Designing an antibody against a DUF4258 protein

This site mixes two kinds of chemistry. Its strands and loops place greasy side chains, which favor burial, beside charges and backbone groups, which need a polar partner once water is displaced. An antibody has to accommodate both within a small area.

The target is a DUF4258 domain-containing protein from a Candidatus Woesearchaeota archaeon, possibly just one domain of it. All structures and binding outcomes here are computed, not measured.

Target sequence: MGDIYFEGKQIVIKVHAIKRARQRNIAFPDHVFTVLKTGKVYRFGKQGIKFISRSKRGSIICVGEDLGQVIIIKTIERGN

Starting antibody Fv: VH: EVQLVESGGGLIQPGGSLRLSCAASGFTFSSYAMSWVRQAPGKGLEWVSVIFTGGTTYYADSVKGRFTISRDNSKNTLYLQMSSLRAEDTAVYYCARVQLAALQYWGQGTMVTVSS VL: DIQMTQSPFTLSASVGDRVTITCRASQSVDSFLNWYQQKPGKAPKLLIYAASTLQSGVPSRFSGSESGTDFTLTISSLQPEDFATYYCQQSLGKTSTFGQGTKVEIK

Computed backbone of the complex, before any changes:
């Protein structure tokens, strides 16, 4: 399994997030890793973090938390 | 082969300052988070600090405000600037490479003794 | 501020024994739990990361498991080179903490 990092912190994708990607026909791991590597990063709340990739066909959003030494991705969604 | 070599330890008076160095080789230093861990004589391991490649740093409460972790990627070197040293800072100081949220490779350590 | 309570502090065992060391985290660490071995005068060595994943080059007699906030390091058949001190470490939050250590001694 390939490891993925943001600013030197390991990103861990939770099983629920993988299930959400599959339910939404988002290719895992390839497309999800692309969003995490190249998407726009938004921070929110106390430790929330989003990675967003936008296209003509909509957006893909990886939502999680920056816990300190690791980042977890809790869900993966499509947007419009 | 991954190598980490600490230096700069020694005997220092309470209240003094000391800078530790960790020379890295055998890997792309700029790609890894780096950490300091210390061990007082006859005691267990105590995590001290970490620096991530994005520049974020974290410190144990026992050293916060007194110690500063830094790195120079052009020299493949990790630093720990210690100030306001206390007797309880007496320890062997190890540097370690962080990978997969673990301390995968360690140096041999450098001894810091804080005594009157 | 996650605390790690490691037990026992000292364990006497013979070559060939099954050895079990436990750590309890004060709260969930989401499997970010590592095990290290340290011999006198030497730096620690990573054995297991992510609660149960064996580090490359570590003998298969070492294993890790997790149940809730309880973590176990098991040595299935103790060898002479396994007499050492073992530490757990959580690495989830902004800070990291080690357990107090378990010294495995020859009986």
């Amino acid at each position: 399994m390939g490891d993925i990092y943001f600013e030197g912190k390991q990103i861990v994708i939770k099983v629920h997030a993988i299930k959400r990607a599959r339910q939404r026909n988002i290719a895992f791991p390839d497309h999800v890793f692309t969003v995490l590597k190249t998407g726009k990063v938004y921070r929110f709340g106390k430790q929330g973090i989003k990675f967003i990739s936008r296209s003509k066909r909509g957006s893909i959003i990886c939502v999680g938390e920056d816990l300190g030494q690791v980042i977890i991705i809790k869900t993966i969604e499509r947007g419009n | 082969e991954v190598q980490l070599v600490e230096s700069g330890g020694g005997l220092i008076q309470p209240g003094g300052s000391l800078r530790l160095s960790c020379a890295a080789s055998g890997f792309t230093f700029s790609s890894y988070a780096m950490s300091w861990v210390r061990q007082a004589p006859g005691k267990g391991l105590e995590w001290v600090s970490v620096i991530f490649t994005g520049g974020t740093t974290y410190y144990a409460d026992s050293v916060k405000g007194r110690f500063t972790i830094s790195r120079d990627n052009s020299k493949n070197t990790l630093y720990l600037q210690m100030s306001s040293l206390r007797a309880e800072d007496t320890a062997v100081y190890y540097c370690a490479r962080v990978q997969l949220a673990a301390l995968q490779y360690w140096g041999q350590g450098t001894m810091v003794t804080v005594s009157s | 501020d996650i605390q790690m309570t490691q037990s026992p502090f000292t364990l006497s065992a013979s070559v060939g024994d099954r050895v079990t060391i436990t750590c309890r985290a004060s709260q969930s660490v989401d499997s970010f739990l590592n095990w290290y071995q340290q011999k006198p005068g030497k730096a620690p060595k990573l054995l297991i990361y992510a609660a149960s994943t064996l580090q490359s080059g570590v003998p298969s007699r070492f294993s890790g498991s997790e149940s809730g906030t309880d973590f176990t390091l098991t040595i299935s058949s103790l060898q002479p080179e396994d007499f050492a001190t073992y530490y757990c470490q959580q690495s989830l939050g902004k800070t990291s903490t080690f357990g107090q250590g378990t010294k495995v001694e020859i009986k």

Numbering runs sequentially along each chain, with VH and VL marking the antibody's residues. Each candidate is compared with the parent, the best design so far.

1. Q: What does VH G54->E + VL K94->Y do? A: It scores far below the parent. In the parent, G54 in CDR-H2 hydrogen-bonds backbone to backbone with target E7, and the backbone of K94 in CDR-L3 bonds to target Q69. A glutamate near E7 might be repelled, but the candidate cannot be placed reliably, and either mutation could be responsible.

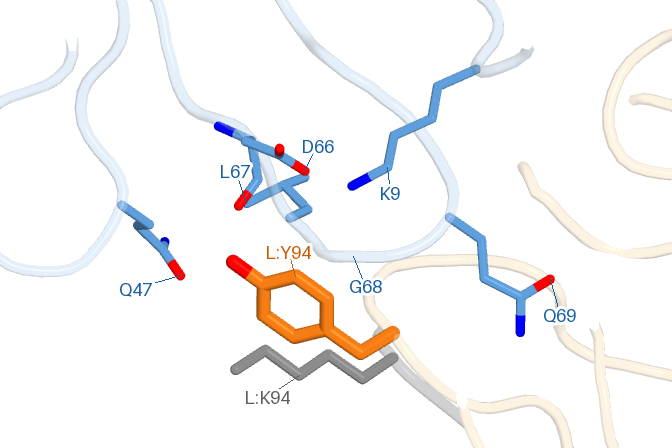
VL K94->Y overlaid on the parent's pose near target G68 and Q69, with the old side chain gray, the new one orange and target residues blue. Here and below, any dashes link polar atoms that lie close in one sampled model; the text counts only contacts that most of the models share.

2. Q: How does VH Y58->F + VL K94->Y fare? A: Predicted affinity is much lower. Y58 in CDR-H2 hydrogen-bonds to target K9 and the G68 backbone, and phenylalanine lacks the hydroxyl for this. The new binding mode is uncertain, and K94->Y, shared with the previous candidate, is equally suspect.

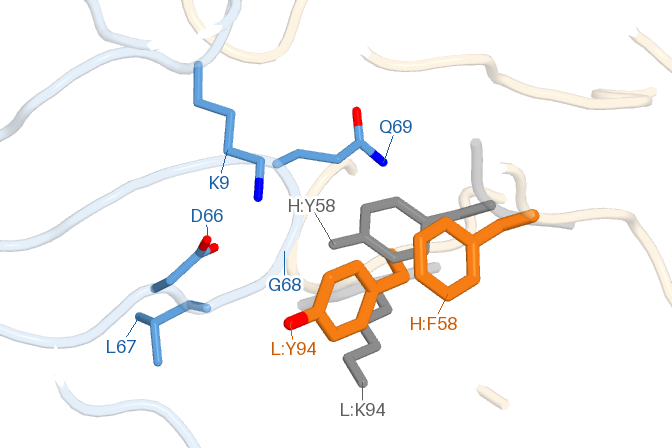
VL K94->Y + VH Y58->F near target K9, G68 and Q69.

3. Q: What about VH V50->Y + VL F32->S? A: A large predicted loss follows. V50 in CDR-H2 only grazes target Q69, while F32 in CDR-L1 rests against target V12 and V70. Tyrosine may crowd the first spot, or serine may be too polar for the second. No dependable structure distinguishes these possibilities.

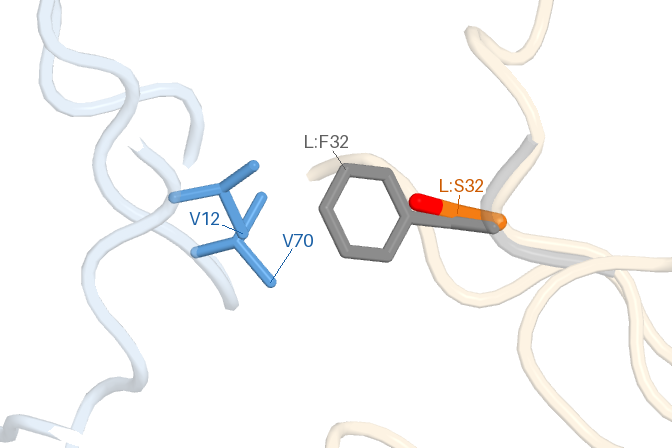
VL F32->S overlaid on the parent's pose beside target V12 and V70.

4. Q: Where does VH F52->P + VL S91->D land? A: Far below the parent, with no trustworthy model of the complex. Proline removes the CDR-H2 ring that covers target G8, K9 and Q69, and may distort the loop. Aspartate adds a charge where S91 in CDR-L3 skims target Q69 and V70. Either could be costly.

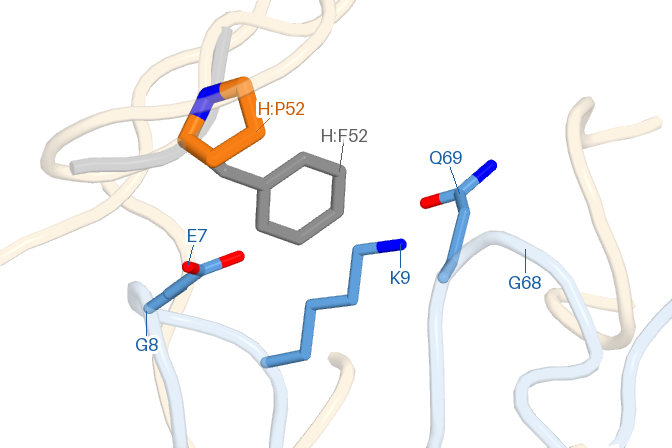
VH F52->P overlaid on the parent's pose near target G8, K9 and Q69.

5. Q: What happens with VH Y58->Q + VH A101->Q? A: It is predicted to bind much more weakly. Y58 gives up the ring lying against target G68. A101 in CDR-H3, whose backbone bonds to target Q10, gains bulk that may not fit. Both explanations are tentative because the candidate's placement is unresolved.

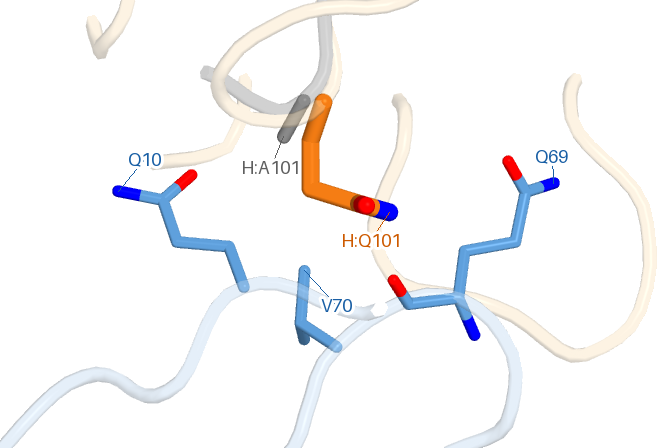
VH A101->Q overlaid on the parent's pose near target Q10, Q69 and V70.

6. Q: How does VH L100->D + VL D30->R compare? A: Predicted affinity is about the same, so the parent stays. In CDR-H3, position 100 trades packing against target D3 for a hydrogen bond to target Y5. In CDR-L1, D30 loses its salt bridge to target K14. The arginine pairs with target E65 and contacts L67 and I72, but sits near K14's like charge. These effects may cancel.

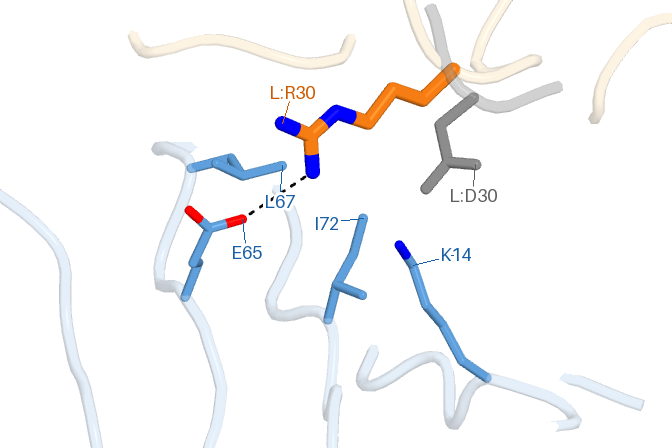
VL D30->R among target K14, E65, L67 and I72.

7. Q: What comes of VH T56->I + VL S91->D? A: The pair is expected to reduce affinity sharply. T56 in CDR-H2 has only glancing contact with target K9, and the candidate gives no reliable structure. S91->D also appears in candidate 4, suggesting that a charge near target V70 is unwelcome, though it is never tested alone.

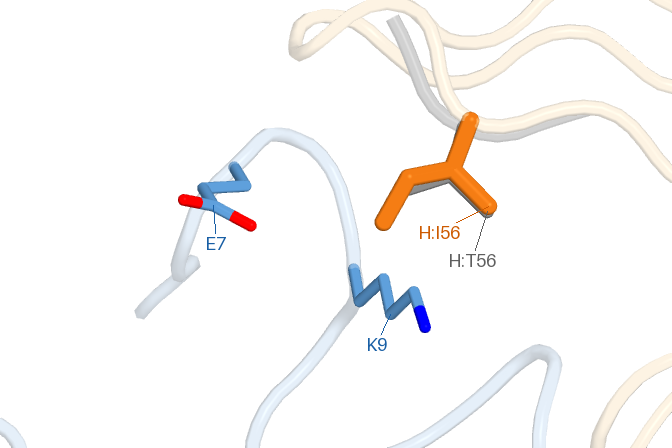
VH T56->I overlaid on the parent's pose near target E7 and K9.

8. Q: What is the effect of VH L100->V + VL D30->Y? A: It scores above the parent and replaces it. V100 no longer leans on target D3, and its backbone now bonds to target Y5 and Q10. Y30 exchanges the K14 salt bridge for nonpolar contact with target L67. Exposed salt bridges often contribute little, so this may be a favorable trade, but the mutations cannot be credited separately.

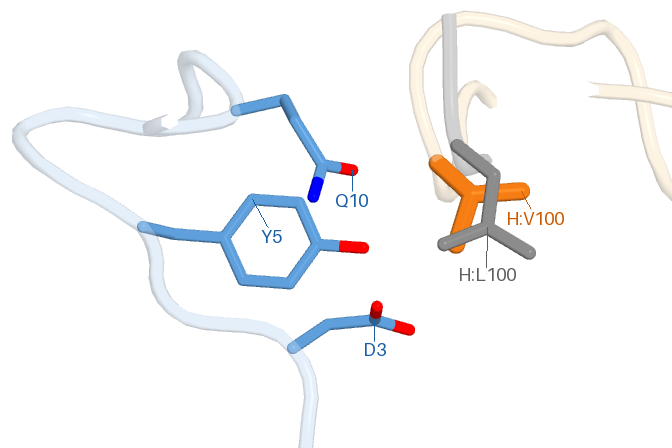
VH L100->V beside target D3, Y5 and Q10.

9. Q: What does VH T56->W + VH Q99->F do? A: Predicted affinity is lower. W56 hydrogen-bonds to target E7 and lies against K9 and R43, while F99 in CDR-H3 remains marginal, brushing target D3 and Y5. Meanwhile, VH Y58 loses its bond to the target G68 backbone and its packing against Q69. The new contacts may come at the expense of better ones.

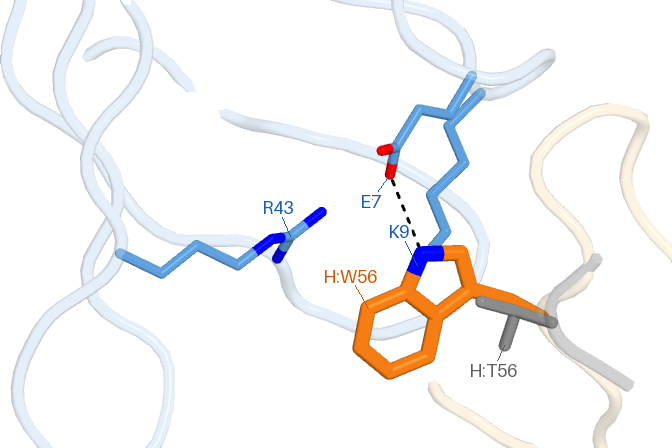
VH T56->W near target E7, K9 and R43.

10. Q: How does VH V100->N fare? A: There is little predicted change, and the parent keeps valine. The backbone bond to target Y5 survives, while the one to Q10 disappears. Since this contact uses the main chain, it plausibly tolerates either a polar or a nonpolar side chain.

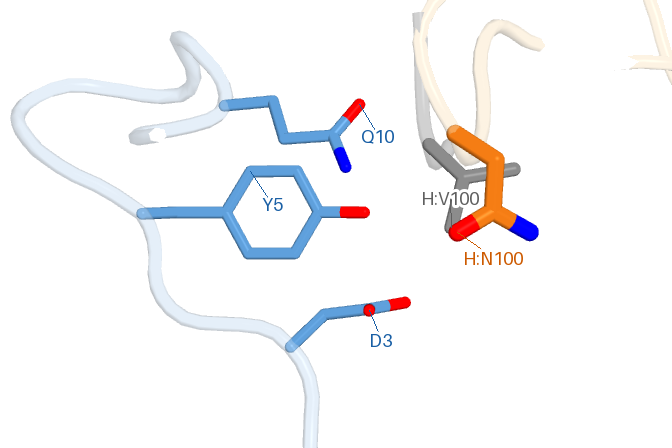
VH V100->N beside target D3, Y5 and Q10.

11. Q: And VH V100->N + VL G93->R? A: This candidate is predicted to bind more tightly and becomes the parent. With V100->N neutral alone, the gain points to R93 in CDR-L3. It makes the same backbone bonds to target Q69 as glycine, and neighboring VL K94 regains one lost in candidate 8. Replacing flexible glycine may steady the loop.

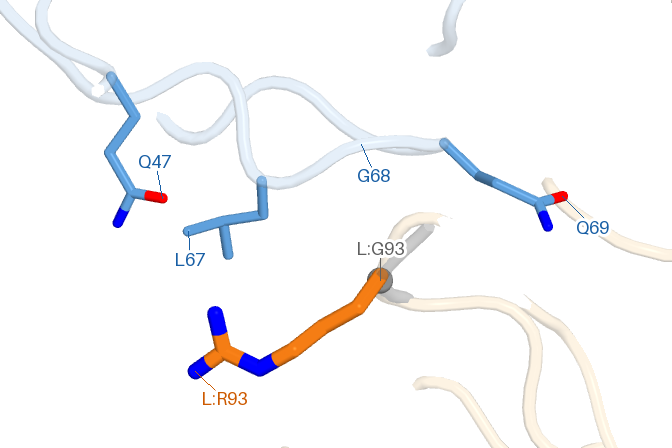
VL G93->R near target L67, G68 and Q69.

12. Q: What happens with VL F32->V? A: It is expected to enhance affinity, and is carried forward. The phenylalanine contacts target V12, V70 and I72, whereas valine keeps only V70. However, VL L92 gains a backbone bond to V70, VL R93 settles against target L67, and VH A101 against target Q10. A smaller hydrophobic residue may let the loops seat better, despite lost bonds from VH Y58 to target K9 and from VL K94 to target Q69.

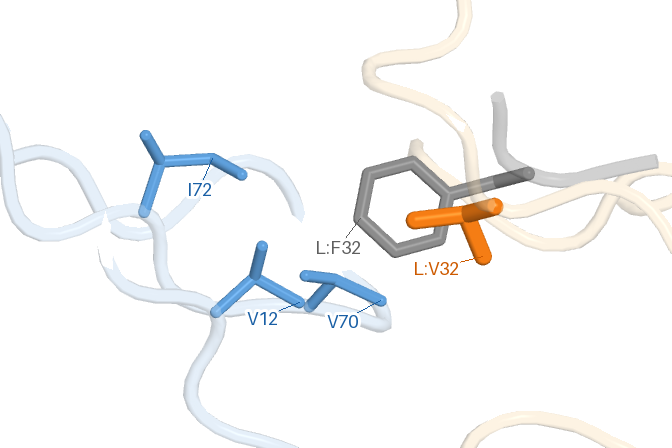
VL F32->V beside target V12, V70 and I72.

13. Q: How does VH V50->L compare? A: The result is a predicted loss. Leucine presses on target Q69, which valine scarcely reaches, but VH T53 loses its hydrogen bonds to the target E7 and G8 backbone. Extra bulk probably shifts CDR-H2, a reading also consistent with tyrosine in candidate 3.

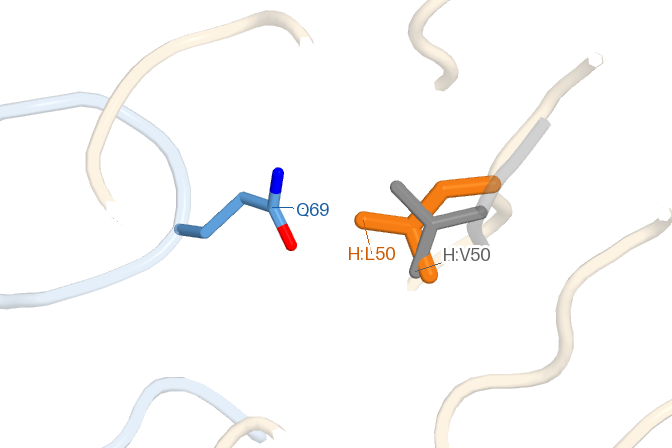
VH V50->L beside target Q69.

14. Q: What about VL T95->V? A: It scores level with the parent and is not kept. These similarly shaped side chains both only graze target Q69, so the hydroxyl at this CDR-L3 position seems dispensable. The bonds from VH Y58 to target K9 and VL K94 to target Q69 return without evident benefit.

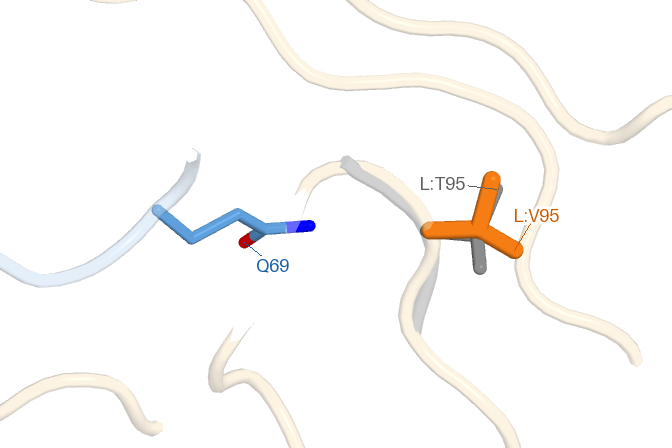
VL T95->V beside target Q69.

15. Q: Where does VL R93->A land? A: Predicted affinity is essentially unchanged, and arginine stays. Alanine loses the contact with target L67 and the main-chain pairing with Q69, but its backbone still bonds to Q69, and VL L92 reaches target I72. The earlier gain may therefore owe more to replacing glycine than to arginine's charge or length.

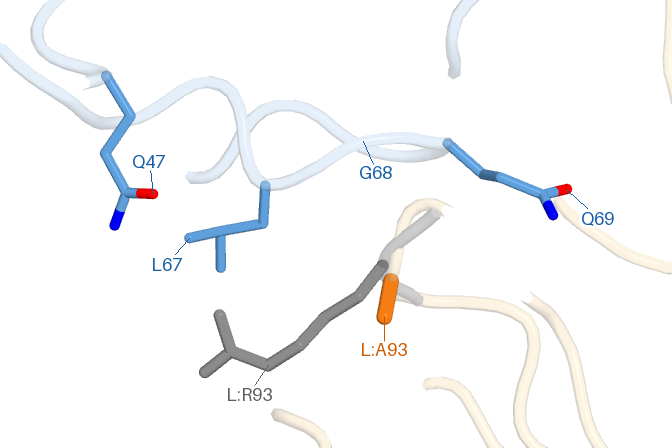
VL R93->A near target L67, G68 and Q69.

16. Q: What is the effect of VH G54->A? A: It scores about the same, leaving the parent in place. Positions 53 and 54 of VH lose their backbone pairing with target E7, while the added methyl group rests against that residue. The packing may offset the lost bonds.

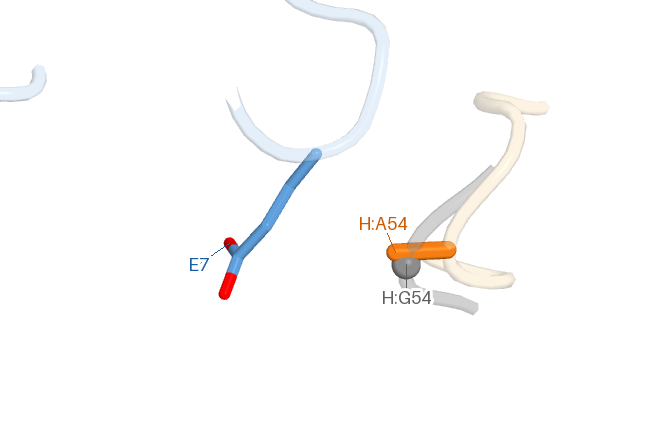
VH G54->A beside target E7.

The best design is candidate 12, carrying VH L100->N + VL D30->Y + VL F32->V + VL G93->R. Its predicted affinity is far higher than the starting antibody's, and its interface is modelled with confidence.

Final design: VH: EVQLVESGGGLIQPGGSLRLSCAASGFTFSSYAMSWVRQAPGKGLEWVSVIFTGGTTYYADSVKGRFTISRDNSKNTLYLQMSSLRAEDTAVYYCARVQNAALQYWGQGTMVTVSS VL: DIQMTQSPFTLSASVGDRVTITCRASQSVYSVLNWYQQKPGKAPKLLIYAASTLQSGVPSRFSGSESGTDFTLTISSLQPEDFATYYCQQSLRKTSTFGQGTKVEIK

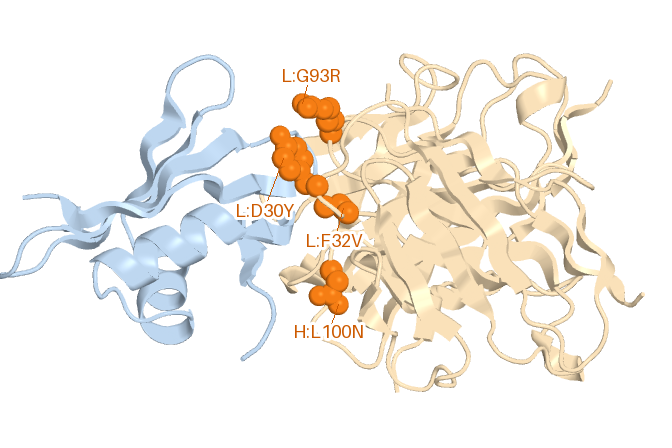
The whole final complex, with the target pale blue, the binder pale orange and side chains that differ from the start as orange spheres.

What does this target want? The predictions favor backbone hydrogen bonding supported by well-fitted nonpolar contacts. On VL, L92 and R93 pair with the target backbone around Q69 and V70, and position 93 accepts arginine or alanine. Compact, hydrophobic V32 meets target V70, while the ring of Y30 covers target K14, L67 and I72.

On VH, aromatic F52 and Y58 cover the target's G8, K9, G68 and Q69, with T53 and a small residue at 54 beside target E7. Position 100 accepts valine or asparagine, bonding through its backbone to target Y5, and the final asparagine also bonds to target D3. Small A101 fits against target Q10.

The predictions argue against enlarging VH V50 or restoring phenylalanine at VL 32. VL S91->D, VL K94->Y, replacements of VH F52 or Y58, and bulkier residues at VH 56 also warrant caution, although they appear only in paired mutations. Above all, an added contact is not favored when it disturbs the network around it.